Notes on a nanobody against a B30.2/SPRY domain

The target was a B30.2/SPRY domain-containing protein from Characiphysae, a group of fishes. Domains of this family commonly serve as protein-interaction modules. The binder was a nanobody of 123 residues.

Target sequence: MSRLWTVGRNWTPVTLDPNTAHPKLHLSDDLTAVEKRDQISSVPDNPERFDKSWCVLGSEGFNSGTHCWDVQVGDSDYWILGLIPESVTRKGYSFWNLVWSLGYSKSRDKYWIRCPGQSVLFLTPKEKLQRVRVQLDWDRGKLTFTDLLTNTHLHTITHTFTERLLPLFWIKSDYPLRILPC

Starting nanobody sequence: QVQLVESGGGLAKPGGSLRLSCVATGTFFDGDEMGWYRQAPGKDRELVAEIIQAMVNIYADSVKGRFTISRDDAKNAVYLQMSDLKSEDTAVYYCNIEGDTDDSDTSRDQDYWGQGTRVTVSS

Numbering is sequential along each chain as shown, not an antibody numbering scheme. All structures and outcomes below were computed from models; none was measured in an experiment.

The site on the target combined two kinds of surface. One was aromatic and hydrophobic: Tyr78, Ile80, Trp96, Trp112, Phe122 and Trp170, with Trp54 and Tyr93 nearby. The other was basic: Lys24, Lys36, Lys52, Lys110, Lys172, Arg108 and Arg114. In the starting model, the binder's CDR2 (Glu50, Ile52, Gln53, Met55, Val56, Ile58) covered much of the aromatic surface and Arg108. Acidic residues in CDR1 (Asp30, Glu33) and CDR3 (Glu98, Asp100, Asp109) paired with the basic residues. Each candidate below was compared with the parent sequence, meaning the best design up to that point.

1. The first candidate carried p.Ile58Tyr, in CDR2. The modelled interaction became much weaker, and the parent sequence was kept. Ile58 had rested against target Arg108 and Lys110; Tyr58 touched Phe122 instead. The binder also shifted, losing the Asp30 salt bridge to Lys52 and the Ile52 contact with Arg108. A likely reason is that the larger, partly polar ring could not take the place of the compact isoleucine.

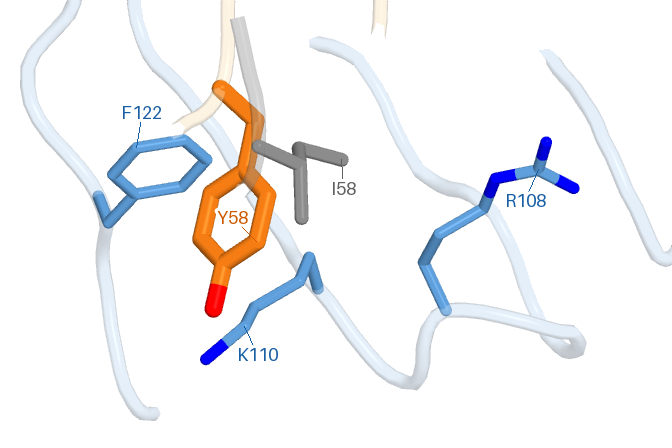
Close-up of p.Ile58Tyr, with the old side chain in gray, the new one in orange and target residues Arg108, Lys110 and Phe122 in blue. Throughout, dashed lines are the polar contacts of just the one model drawn; the text counts only contacts that most of the models share.

2. The next candidate carried p.Glu98Trp, in CDR3. It was a much poorer predicted binder, so the parent sequence stayed in place. Glu98 had formed a salt bridge with target Lys172. Trp98 still lay against that lysine but had no charge to offer it, which probably accounts for part of the loss. Elsewhere, binder Asp109 lost its contact with Trp54, and Ile58 lost Lys110.

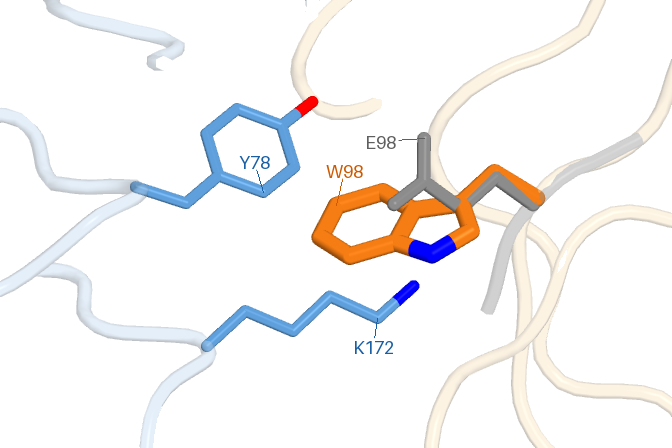
Close-up of p.Glu98Trp, with the old binder laid onto the new pose and target residues Tyr78 and Lys172 drawn.

3. Position 58 was varied again, with p.Ile58Val. The prediction was much weaker than for the parent sequence, which was retained. The model did not settle on a reliable placement for this candidate, so its contacts cannot be read. Valine is similar in character to isoleucine but smaller, and the lost bulk may have mattered beside target Arg108 and Lys110.

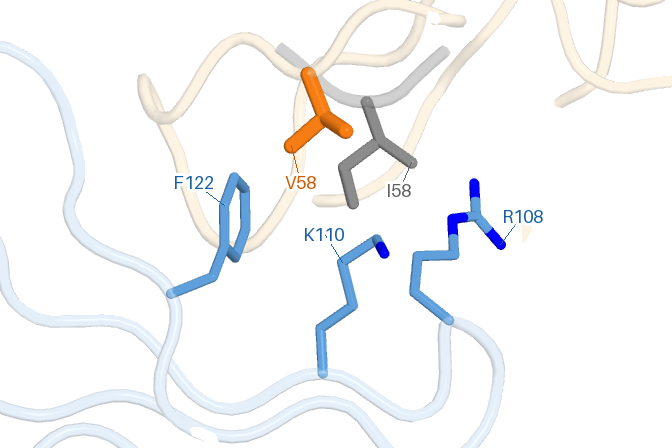
Close-up of p.Ile58Val, with target residues Arg108, Lys110 and Phe122 drawn.

4. Two CDR2 mutations came together: p.Glu50Asp + p.Ile52Thr. The modelled interaction got weaker, and the parent sequence was not replaced. Asp50 kept both the contact and the salt bridge with target Arg108. Ile52 had covered Arg108 and Trp112, whereas Thr52 only grazed Tyr78, and the binder shifted. The smaller, more polar threonine is a plausible cause, but the pair was not separated.

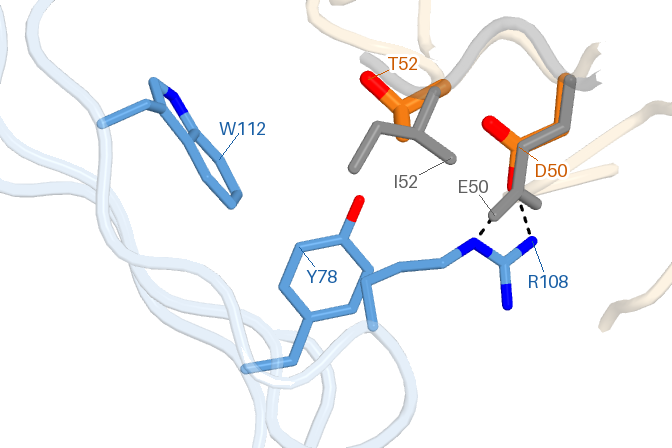
Close-up of p.Glu50Asp + p.Ile52Thr, with target residues Tyr78, Arg108 and Trp112 drawn.

5. This candidate joined p.Val56Pro in CDR2 with p.Asp109Ser in CDR3. It was predicted to bind much less well, leaving the parent sequence unchanged. Pro56 still touched target Trp112, Val120 and Phe122. Asp109 had made salt bridges with Lys24, Lys36 and Lys172; uncharged Ser109 could make none. That loss probably contributed, though the binder also shifted and Glu33 lost Tyr78, so the two mutations cannot be judged apart.

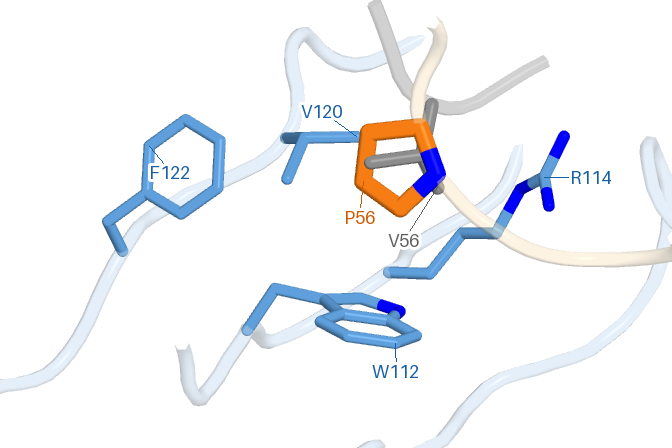
Close-up of p.Val56Pro, with target residues Trp112, Arg114, Val120 and Phe122 drawn.

6. Here p.Ile52Phe in CDR2 was paired with p.Ser107Lys in CDR3. The predicted strength was about the same, and the parent sequence was carried on. Phe52 kept the contacts with target Arg108 and Trp112 and added Tyr78, as an aromatic side chain plausibly would on this surface. Lys107 lost the contact that Ser107 had made with Ile40. A gain and a loss may have offset each other, but the pair does not show this.

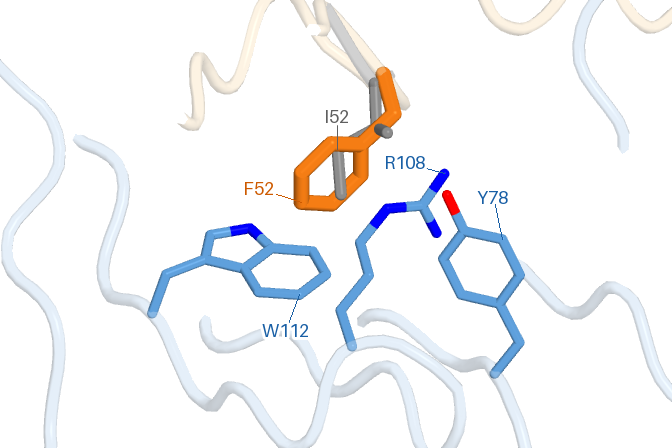
Close-up of p.Ile52Phe, with target residues Tyr78, Arg108 and Trp112 drawn.

7. The mutations were p.Glu33Trp in CDR1 and p.Arg108Tyr in CDR3, the latter at the binder's own residue 108. The modelled interaction became much weaker, and the parent sequence stood. Glu33 had hydrogen-bonded to target Tyr78 and formed a salt bridge with target Arg108. Trp33 touched Ser105, Arg108 and Trp112, but without a negative charge, a likely cost beside an arginine. Binder residue 108 had made only slight contact before and made no steady contact afterwards. The whole binder shifted as well.

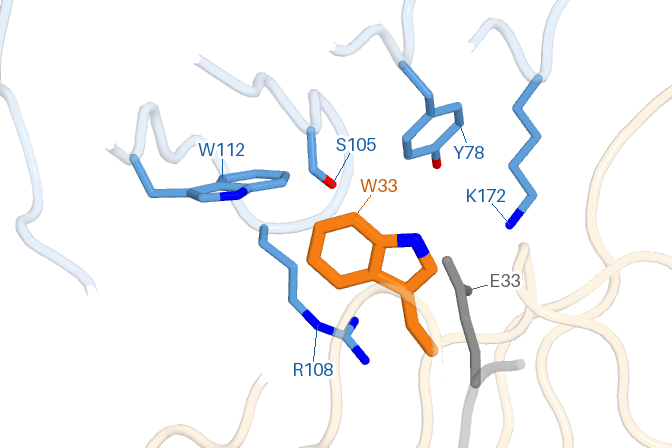
Close-up of p.Glu33Trp, with target residues Tyr78, Ser105, Arg108, Trp112 and Lys172 drawn.

8. The pair p.Asp30Gly + p.Asp100Glu changed CDR1 and CDR3. There was no clear change in predicted binding, and the parent sequence was kept. Asp30 had paired with target Lys52; Gly30, which has no side chain to reach out, only brushed Tyr93. Glu100 kept the charge of Asp100 and its salt bridge with Lys24. Losing the Lys52 pair therefore carried no visible penalty in this combination.

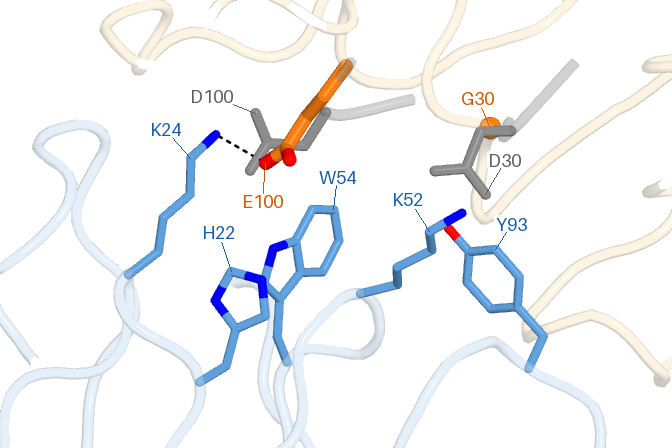
Close-up of p.Asp30Gly + p.Asp100Glu, with target residues His22, Lys24, Lys52, Trp54 and Tyr93 drawn.

9. The same two positions were changed in p.Asp30Ile + p.Asp100Glu. This was a better predicted binder, and it became the new parent sequence. Ile30 gave up the salt bridge with target Lys52 and made only slight contact with Tyr93, while Glu100 now paired with Lys52. Since the previous candidate also had Glu100, the comparison favors isoleucine over glycine at position 30. A hydrophobic side chain near Tyr93 may help, but such slight contact does not fully explain the gain.

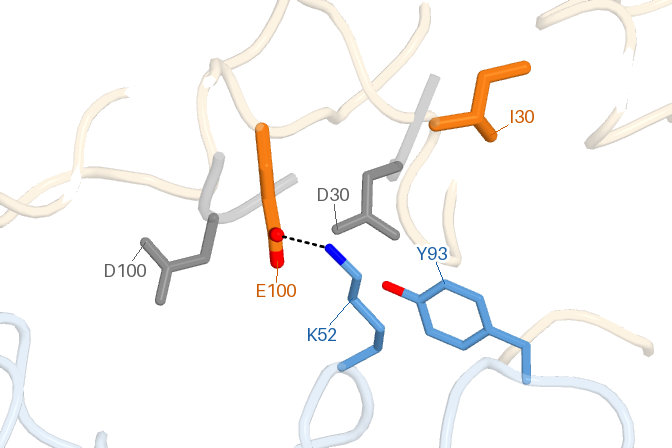
Close-up of p.Asp30Ile + p.Asp100Glu, with the old binder laid onto the new pose and target residues Lys52 and Tyr93 drawn.

10. A single mutation followed in CDR2, p.Gln53Val. The modelled interaction got stronger, and this candidate took over as the parent sequence. Gln53 had hydrogen-bonded to target Tyr78 and touched Tyr78, Ile80 and Trp170. Val53 lost that hydrogen bond but kept the three contacts and added Trp96 and Trp112. A compact hydrophobic side chain probably suits this largely aromatic patch better than a polar amide. Nearby, the backbone of Ala54 bonded to Arg114.

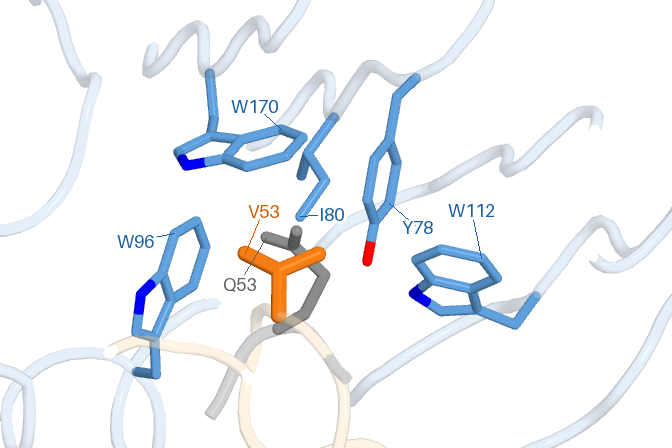
Close-up of p.Gln53Val, with target residues Tyr78, Ile80, Trp96, Trp112 and Trp170 drawn.

11. Two hydrophobic exchanges were combined in CDR2: p.Ile52Leu + p.Ile58Phe. The candidate was a poorer predicted binder, and the parent sequence was retained. Leu52 still covered target Arg108 and Trp112, and Phe58 still touched Lys110. The recorded loss was the contact between binder Val53 and Trp112. Phenylalanine's extra bulk at 58 may have been awkward, but the contacts alone do not settle it.

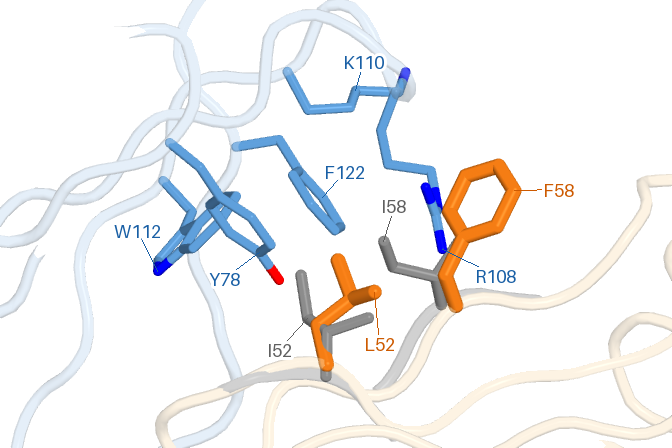
Close-up of p.Ile52Leu + p.Ile58Phe, with target residues Tyr78, Arg108, Lys110, Trp112 and Phe122 drawn.

12. Next came p.Ala54Gln + p.Val56Phe, also in CDR2. The prediction was weaker, so the parent sequence did not change. Both new side chains gained contacts: Gln54 with target Tyr78, Ile80 and Trp170, and Phe56 with Lys110. Meanwhile binder Glu33 lost its hydrogen bond and contact with Tyr78, and Ile52 lost Trp112. The larger side chains may have displaced these neighbors; which mutation was responsible is unknown.

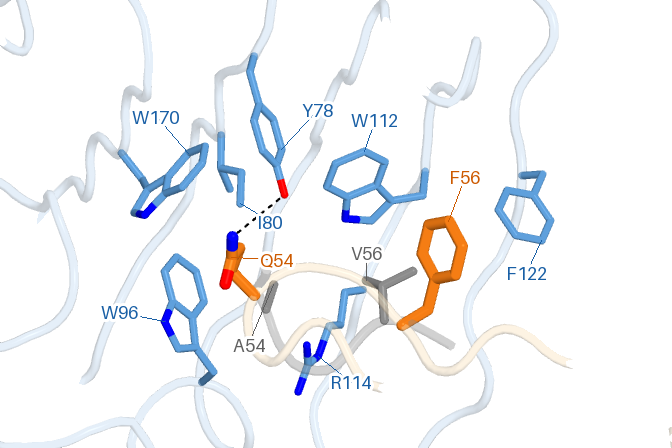
Close-up of p.Ala54Gln + p.Val56Phe, with target residues Tyr78, Ile80, Trp96, Trp112, Arg114, Phe122 and Trp170 drawn.

13. The pair p.Asp32Asn + p.Val53Leu spanned CDR1 and CDR2. Predicted binding was again weaker, and the parent sequence was kept. Asp32 had rested against target Tyr93; uncharged Asn32 made only faint contacts around it. Leu53 held on to Ile80, Trp96 and Trp170 but lost Tyr78 and Trp112. Leucine is as hydrophobic as valine but larger, so its size may be the difficulty, although Asn32 could share the blame.

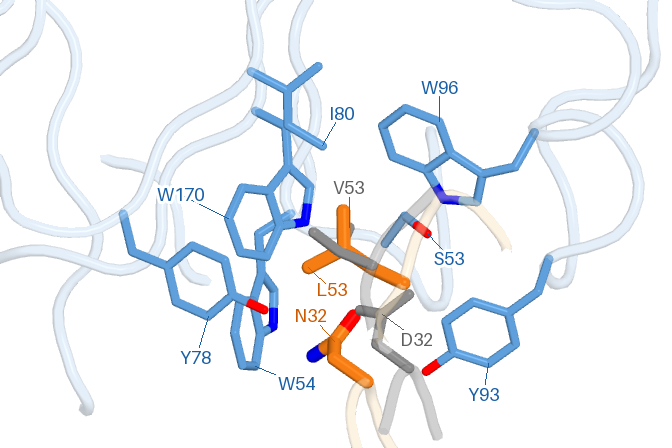
Close-up of p.Asp32Asn + p.Val53Leu, with target residues Ser53, Trp54, Tyr78, Ile80, Tyr93, Trp96 and Trp170 drawn.

14. The mutation p.Ile52Leu was then examined alone. The predicted binding was about the same, and the parent sequence remained. Leu52 touched target Arg108 and Trp112 just as Ile52 had, which fits the similar size and character of the two side chains. Binder Val53 lost Trp112 here too, without a clear penalty. This makes Phe58 the likelier source of the earlier weakening when the two were combined.

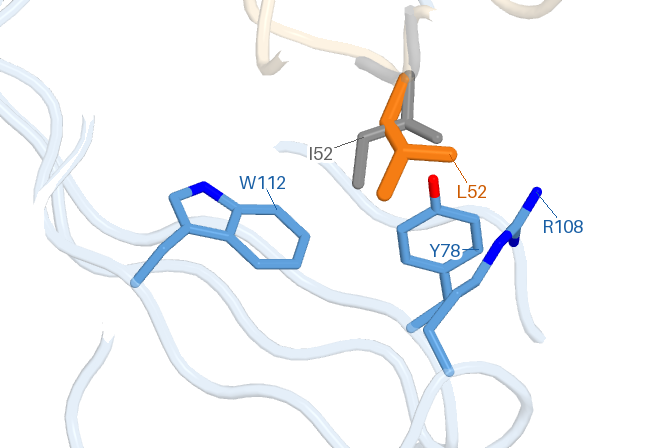
Close-up of p.Ile52Leu, with target residues Tyr78, Arg108 and Trp112 drawn.

15. This candidate combined p.Phe29Arg in CDR1 with p.Val53Trp in CDR2. The modelled interaction became much weaker, and the parent sequence was not replaced. Trp53 reached target Tyr104 and Ser105 but lost Trp96, and binder Glu33 lost its hydrogen bond and contact with Tyr78. A side chain this large may have crowded its neighbors. Arg29 found no steady partner, and its share of the result is unknown.

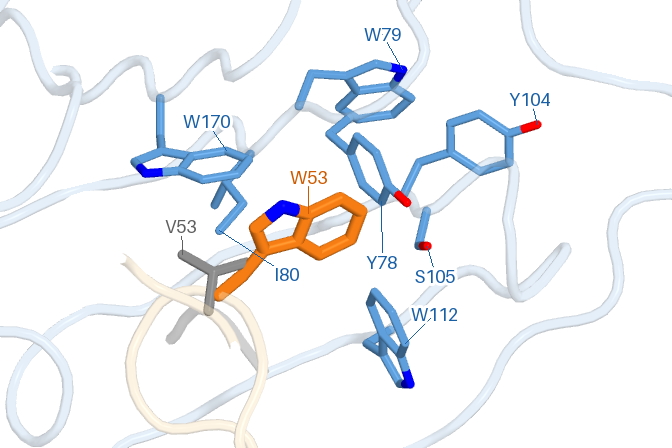
Close-up of p.Val53Trp, with target residues Tyr78, Trp79, Ile80, Tyr104, Ser105, Trp112 and Trp170 drawn.

16. Two small residues were exchanged in p.Gly31Ala + p.Ala54Gly. There was no clear change in the prediction, and the parent sequence stayed. Gly54 lost the side-chain contact with target Trp96 but kept the backbone hydrogen bond to Arg114. The backbone of Ala31 gained one to Tyr93, while Asp32 lost its contact there. Small gains and losses may have balanced.

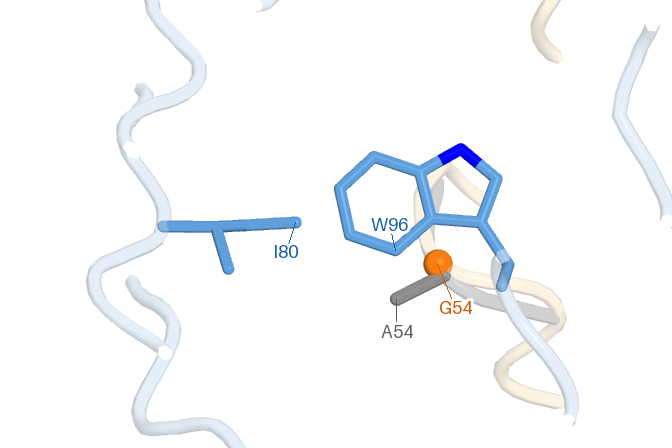
Close-up of p.Ala54Gly, with target residues Ile80 and Trp96 drawn.

The best design overall was therefore the one with p.Asp30Ile + p.Asp100Glu + p.Gln53Val, predicted to bind far better than the starting nanobody.

Best nanobody sequence: QVQLVESGGGLAKPGGSLRLSCVATGTFFIGDEMGWYRQAPGKDRELVAEIIVAMVNIYADSVKGRFTISRDDAKNAVYLQMSDLKSEDTAVYYCNIEGETDDSDTSRDQDYWGQGTRVTVSS

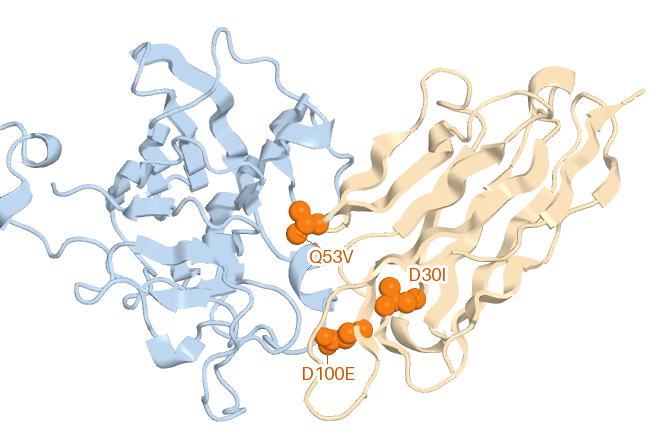
The whole final complex, with the target in pale blue, the binder in pale orange and the side chains that differ from the start as orange spheres.

What this target wants from a binder

The predictions favor a hydrophobic CDR2 set against the target's aromatic patch, with acidic residues around it for the lysines and arginines. Position 53 carried the clearest lesson: valine was better than glutamine, while leucine and tryptophan appeared only in weaker pairs. Position 52 needs a hydrophobic side chain over Arg108 and Trp112. Leucine served as well as isoleucine, phenylalanine was tolerated in a pair, and threonine came with a loss.

Position 58 was the least forgiving. Isoleucine is favored; tyrosine and valine were each much worse alone, and phenylalanine was probably harmful. At 56, valine is the safe choice, since proline and phenylalanine occurred only in weaker pairs. Position 54 seems to want a small residue, though the evidence comes from pairs.

Among the acidic positions, Glu98 has the firmest support, as its replacement by tryptophan was tested alone. Glu33, facing Tyr78 and Arg108, and Asp109, facing the lysines, are also worth keeping, but their replacements were never isolated. Glu50 kept its salt bridge even when shortened to aspartate, so the charge looks useful there. Not every charge was essential: Asp30 gave way to isoleucine in an improved pair with Glu100. The main things to avoid are oversized side chains in CDR2 and the loss of acids that face basic residues.